Q: What surface does this minibinder cover on the FMN reductase of Aliidongia dinghuensis?

The target sequence is MGLVPAAVTIITARHGALRNGLTATAVTSVSAEPPQLLICVNRQASAEPLIDGAGRFAVNILTPAHEDAARRFAQSKLSAEERFAGGWIDLPSGVPALADALAVFDCRVVQQSRLGTHSLFIGEVLEIATGAGEPLLYHAGRYRTLA

The starting binder is RRRRYDGPVVPFDPDDPVFRYLIDIIVAFLEGLARRDREAVRDAFSRLRSLRRRSRGKDPRVYRMARSARAFLLGIIRDDGFEDYAFLLDDDDD

Folding the sequences together gives this model.
Amino acid sequence: MGLVPAAVTIITARHGALRNGLTATAVTSVSAEPPQLLICVNRQASAEPLIDGAGRFAVNILTPAHEDAARRFAQSKLSAEERFAGGWIDLPSGVPALADALAVFDCRVVQQSRLGTHSLFIGEVLEIATGAGEPLLYHAGRYRTLA
Amino acid sequence: RRRRYDGPVVPFDPDDPVFRYLIDIIVAFLEGLARRDREAVRDAFSRLRSLRRRSRGKDPRVYRMARSARAFLLGIIRDDGFEDYAFLLDDDDD
Repeated sequence: MGLVPAAVTIITARHGALRNGLTATAVTSVSAEPPQLLICVNRQASAEPLIDGAGRFAVNILTPAHEDAARRFAQSKLSAEERFAGGWIDLPSGVPALADALAVFDCRVVQQSRLGTHSLFIGEVLEIATGAGEPLLYHAGRYRTLA
Repeated sequence: RRRRYDGPVVPFDPDDPVFRYLIDIIVAFLEGLARRDREAVRDAFSRLRSLRRRSRGKDPRVYRMARSARAFLLGIIRDDGFEDYAFLLDDDDD
């Protein structure tokens, strides 16, 4: 735990015909058995109502090759079409996932709380897909690599 | 289940009072941010710092949990651009 780097993620969701996501680092494990993640999502983020409505989300762990995607999903003014420019597939649930992510955690919401400007979601991890590479990191206002 | 979140969810044990305490800190932090209440935000981090300091060298599990909570709160500040509050997370013991 102490040697695990702080990784940049994209949290993605779909509800009906709508899909969206957000770049996030506020993601942490809260249970190993069952495997559960805690995420914190600004209620103004376009993805928040999709997570709430569908009860599903994916956490896509990024590599340095995904820095452009991280920047797109951090920009509040971009449309979903602009954000999902290439490299995305649909999980069996319909939730978008980054095909070459370092890892994808496919999650079902098991608890949630609306707290002022944010929602906390706890998701049970239903499936994990892993890829190759190193994590994309964010530190002191900059994207970085381990090396 | 139909229940809303009404108690702590822990990396280890939902009845763990340490996890419940950390969730309470996270809740207080978010409420303070929503109100733009700098003192409430500072107080939440002071509770976290106290827990980290009390556990350092004495209880590695609690120390790691407190460090993870700090990283999570930093993530919230970073993700939402609350950089004006980042100085509240600064301490020199780690």

A: It covers mostly strands and neighboring loops. Binder helix 1 lies against target L115 and L120, while helix 3 reaches target A24 to T28 and the region around C40. All structures and binding effects here are computed, with nothing measured experimentally.

Q: What do the binder mutations P11N and F72W do?

A: Predicted affinity decreases. Binder loop residue P11 only grazes target V30 and S31, but F72, in helix 3, nestles among target V27, L38, I39 and their neighbors. The variant cannot be placed reliably. Tryptophan may be too bulky, though neither mutation is isolated. The start remains the incumbent, the best design so far, on which the next variant builds.

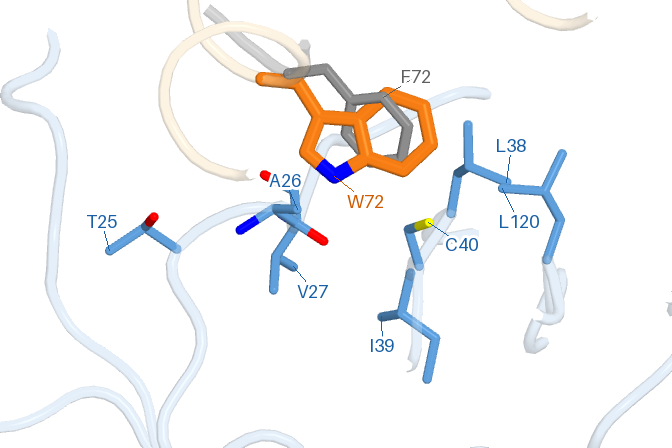
F72W overlaid on the earlier pose near target V27, L38 and I39, with the old side chain gray, the new orange and target residues blue. Throughout, dashed lines are the polar contacts of just the one model drawn; a bond that most other predictions lack is treated as absent in the text.

Q: What about R2L, in the N-terminal loop?

A: Predicted binding is improved, and L2 is kept. Arginine has no stable contact, whereas leucine meets target L91, P92 and E127 to A129 in a shifted pose. Binder R3 gains a backbone hydrogen bond to target I128. A hydrophobic side chain plausibly anchors the loop.

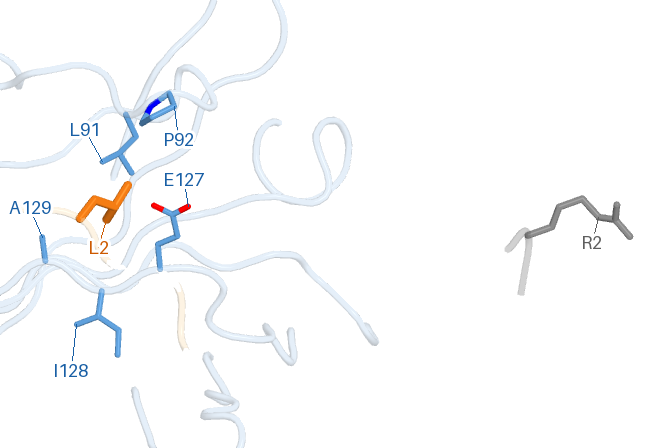
R2L near target L91, P92 and I128, with the old binder overlaid on the new pose.

Q: And R3M with I76L?

A: Predicted affinity decreases sharply, so both are dropped. Binder M3 retains the backbone bond to target I128, and position 76, in helix 3, adds target A26 to its C40 contact. These contacts do not explain the loss.

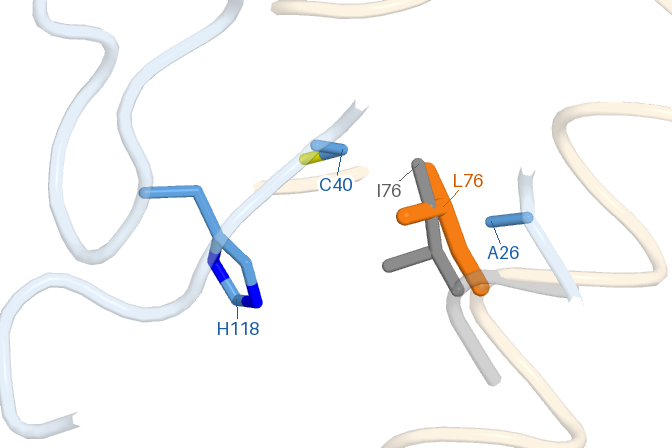
I76L beside target A26, C40 and H118.

Q: How does P14A fare?

A: Predicted binding is essentially unchanged, and the incumbent stays. The loop proline's faint contact with target Q111 disappears, as does binder V10's backbone bond to target E33, suggesting that neither contributes much.

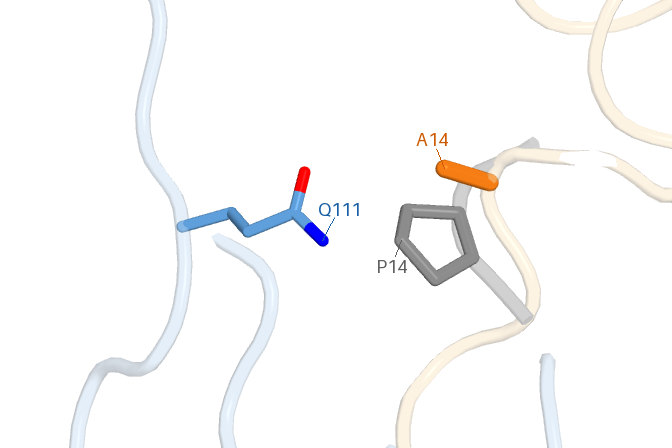
P14A beside target Q111.

Q: What happens with L2N, L30W and F72Y?

A: Predicted binding is greatly reduced, and none is kept. No reliable pose emerges. Asparagine may undo the loop anchor, while larger rings at binder positions 30, in helix 1, and 72 may crowd target C40 and L120, which both original residues touch.

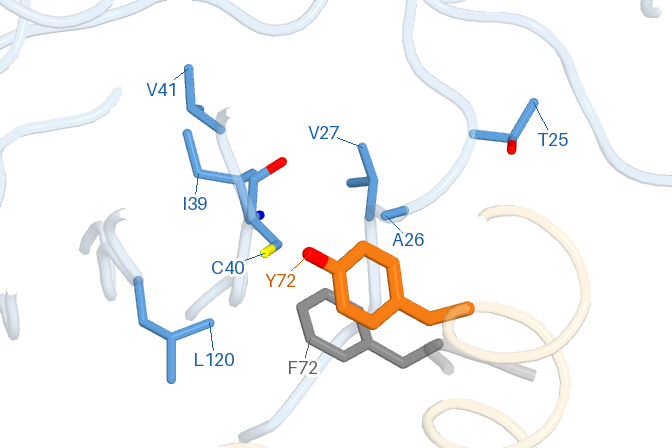
F72Y overlaid on the earlier pose near target V27, I39 and C40.

Q: And F12Y, P14K and L30M together?

A: There is a large decrease in predicted affinity, so the incumbent stands. Binder loop residue Y12 adds a hydrogen bond to target Q111, which K14 only brushes. M30 keeps leucine's target partners. Backbone-mediated bonds to target E33 and T25 disappear, but no single cause is evident.

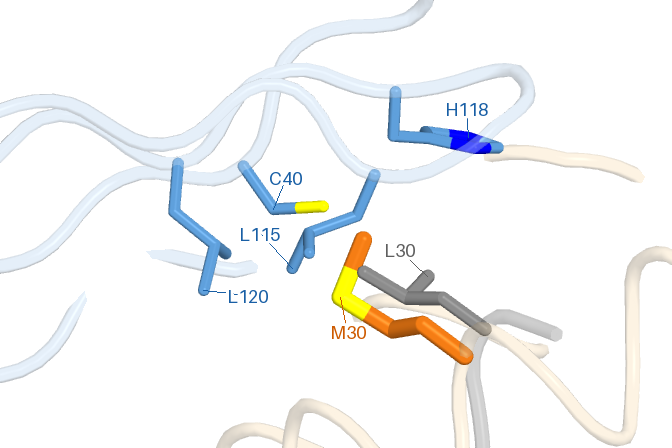
L30M among target C40, L115, H118 and L120.

Q: What does F12Y do alone?

A: It leaves predicted binding about the same and is not retained. Tyrosine keeps target Q36 but loses I122. The preceding loss therefore probably involves L30M, P14K or the combination.

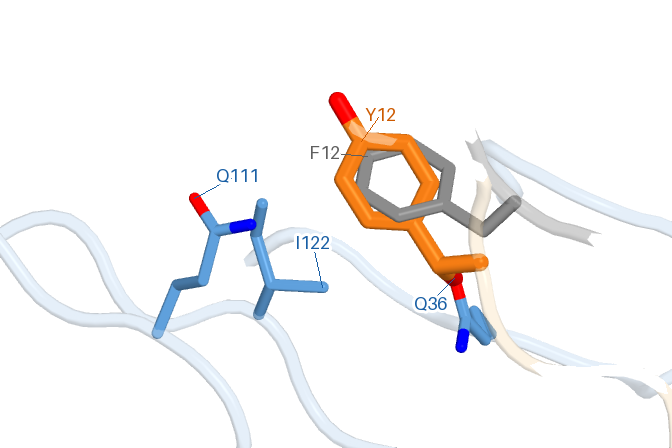
F12Y near target Q36, Q111 and I122.

Q: How about V10P, L30V and G81N?

A: Predicted affinity increases, making this the incumbent. Binder V30 keeps target L115 and H118 but releases C40 and L120. In the binder's loops, P10 loses valine's bond to target E33, and position 81 still has no steady partner. Binder A34, D80 and F82 gain packing, perhaps because the smaller valine lets them settle, though the credit cannot be separated.

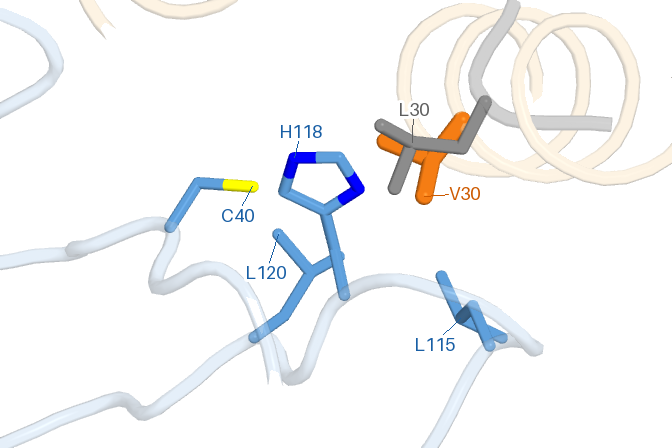
L30V beside target C40, L115, H118 and L120.

Q: What follows from the loop mutations P8I, P11R and F12L?

A: Predicted binding is improved, and all three carry forward. Previously these positions touch the target lightly at most. In a shifted pose, I8 meets target P135, R11 meets target S29, and L12 rests on target V30 while pairing backbones with S29. The loop appears to fit better along this strand.

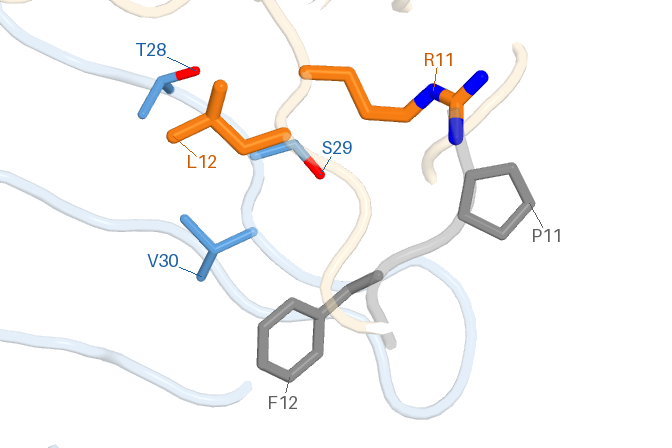
F12L and P11R near target T28, S29 and V30, with the old binder overlaid on the new pose.

Q: And R11D with D79N?

A: Predicted affinity decreases steeply, and both are discarded. Binder D11 adds a hydrogen bond to target S29, but N79, in helix 3, loses aspartate's bonds to target T25 and A26. A carboxylate can accept hydrogen bonds from adjacent backbone NH groups, so D79N is the likelier cause.

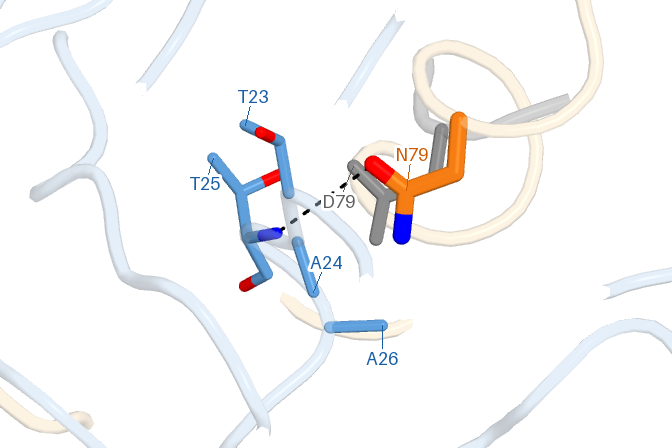
D79N beside target T23 to A26.

Q: What about V30K and F72M?

A: Predicted binding is much reduced, so neither stays. Binder K30 trades target H118 for L120, bringing charge against leucines. M72 loses the ring's contacts with target I39, C40 and L120. Either change could weaken the hydrophobic center.

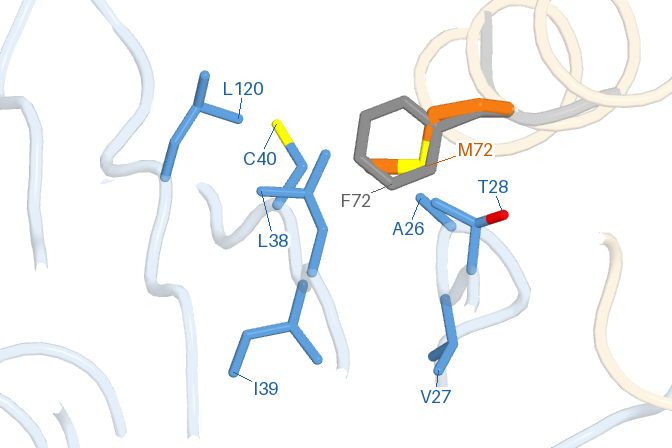
F72M among target V27, I39, C40 and L120.

Q: How do A34M and R78F fare?

A: They greatly decrease predicted affinity and are dropped. Binder M34, in helix 1, touches target G116 and T117 as alanine does. F78, in helix 3, keeps target Y138 and adds L3, but loses arginine's hydrogen bond to T25. That loss or methionine's bulk may be responsible.

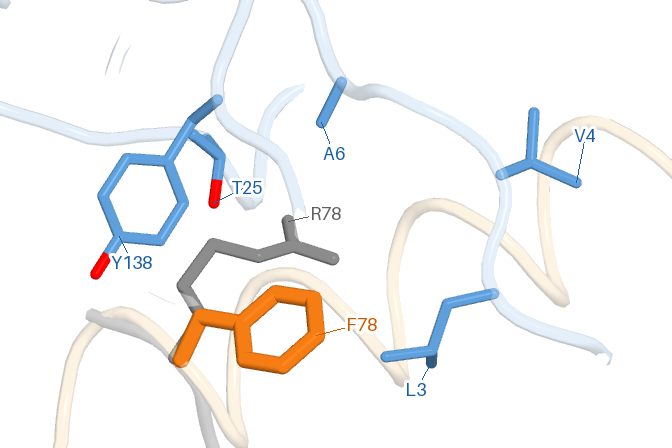
R78F near target L3, T25 and Y138.

Q: And V9I with E39A?

A: Predicted affinity increases, and both join the incumbent. Binder loop residue I9 keeps target T28 and F105, exchanging S29 for V27 and I61. Position 39, in helix 2, has no steady contact either way, so fuller hydrophobic packing by isoleucine is the likelier explanation. Binder R1 also gains a salt bridge to target E33.

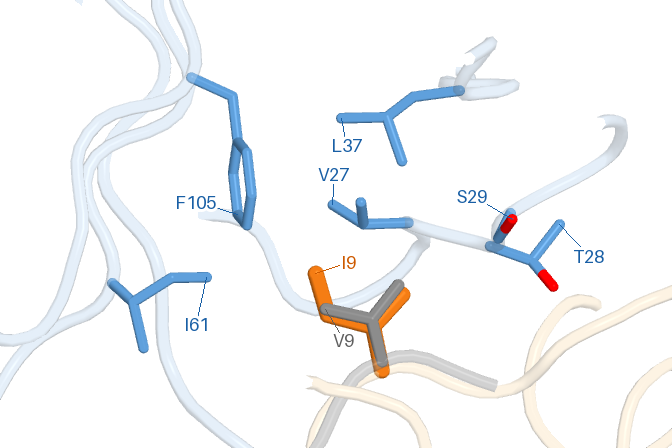
V9I among target V27, T28, I61 and F105.

Q: What does L12Q do?

A: Predicted binding is strongly reduced, so leucine stays. Glutamine leaves target S29 and V30 for S31 and E33, the pose moves, and binder L2 loses target L37 and F105. A nonpolar side chain here seems to hold the loop in register.

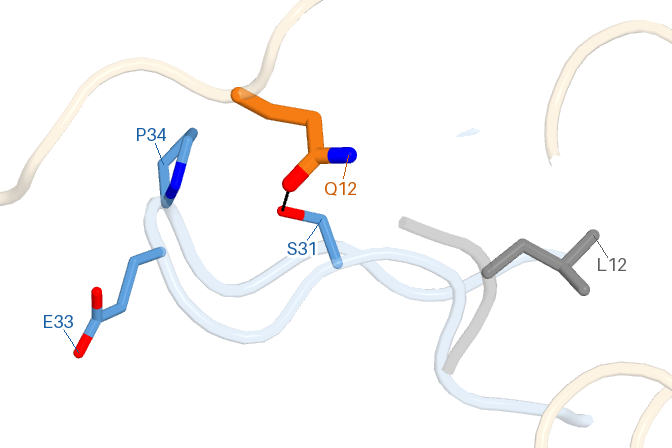
L12Q near target S31, E33 and P34, with the old binder overlaid on the new pose.

Q: What about P14A, A34G and I76V?

A: Predicted affinity is about level, and the incumbent remains. Binder A14 replaces proline's packing with a backbone bond to target V30, G34 only skims target T117, and V76 keeps target C40 but loses H118. Gains and losses may offset each other.

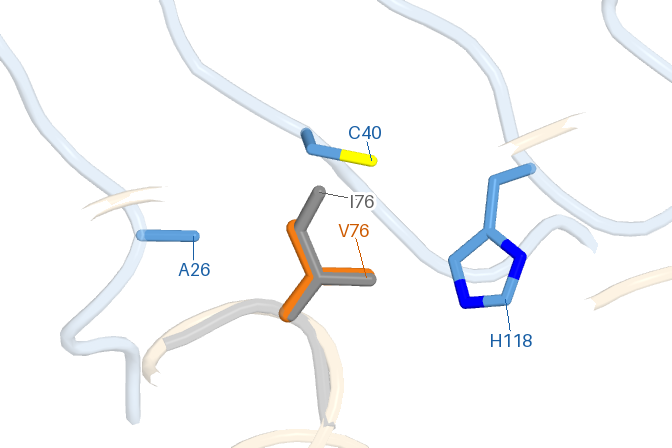
I76V beside target A26, C40 and H118.

Q: And D79V?

A: Predicted affinity decreases, so aspartate stays. Valine's side chain cannot form hydrogen bonds, and the contacts with target A24, T25 and A26 vanish. This single mutation supports a role for aspartate's polar network.

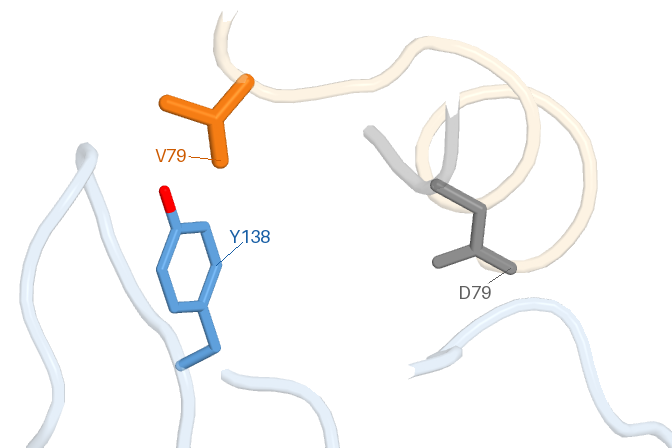
D79V with target Y138, the old binder overlaid on the new pose.

Q: What comes of V30M, L74I and R78K?

A: Predicted binding is reduced, and none is adopted. Binder M30 adds target C40 and L120, while position 74, in helix 3, stays off the interface. K78 keeps target Y138 but loses T25. As with R78F, the missing hydrogen bond is a suspect, although extra bulk at position 30 could also matter.

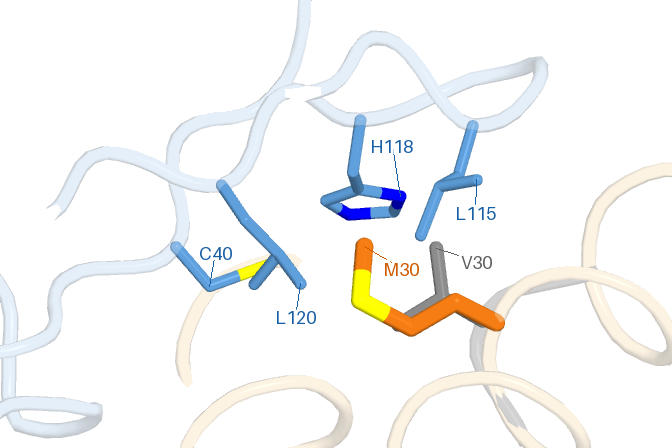
V30M among target C40, L115, H118 and L120.

Q: How about V62A with I76V?

A: Predicted binding is practically unchanged, and neither is kept. Binder position 62, in helix 3, has no steady contact before or after, and V76 touches target C40 and H118 as isoleucine does. Binder R1's salt bridge disappears, apparently at little cost.

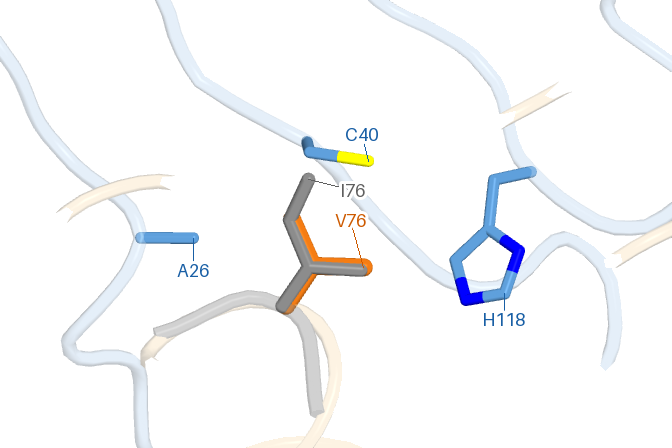
I76V near target A26, C40 and H118.

Q: Which design is best overall?

A: The incumbent carrying R2L, P8I, V9I, V10P, P11R, F12L, L30V, E39A and G81N. Its predicted binding is greatly improved over the start, and its interface is modelled with confidence.

Its sequence is RLRRYDGIIPRLDPDDPVFRYLIDIIVAFVEGLARRDRAAVRDAFSRLRSLRRRSRGKDPRVYRMARSARAFLLGIIRDDNFEDYAFLLDDDDD

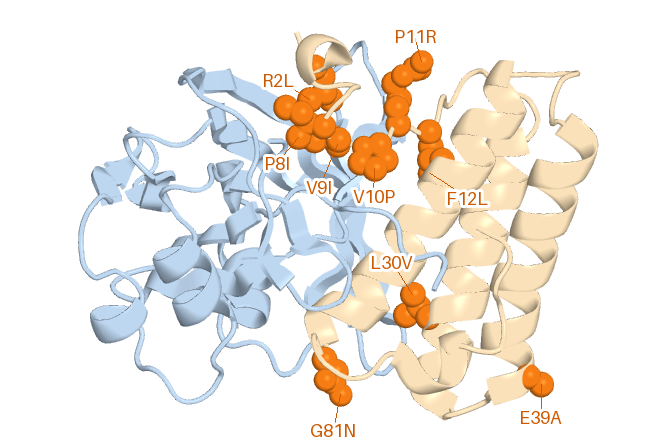
The whole final complex, with the target pale blue, the binder pale orange and side chains differing from the start as orange spheres.

Q: What does this target want from a binder?

A: The predictions favor a loop with hydrophobic anchors: binder L2 against target L37 and F105, I9 against target V27 and I61, and L12 against target V30, with backbone pairing at target S29.

In the helices, they favor binder F72 in the hydrophobic center, compact V30 and A34 near target L115 to H118, and isoleucine or valine at 76. Binder R78 and D79 supply hydrogen bonds around target T25.

The clearest things to avoid are glutamine at binder position 12 and valine at 79. Replacing F72 or R78, or putting tryptophan, methionine or lysine at 30, also accompanies reduced predicted binding, though always alongside other mutations.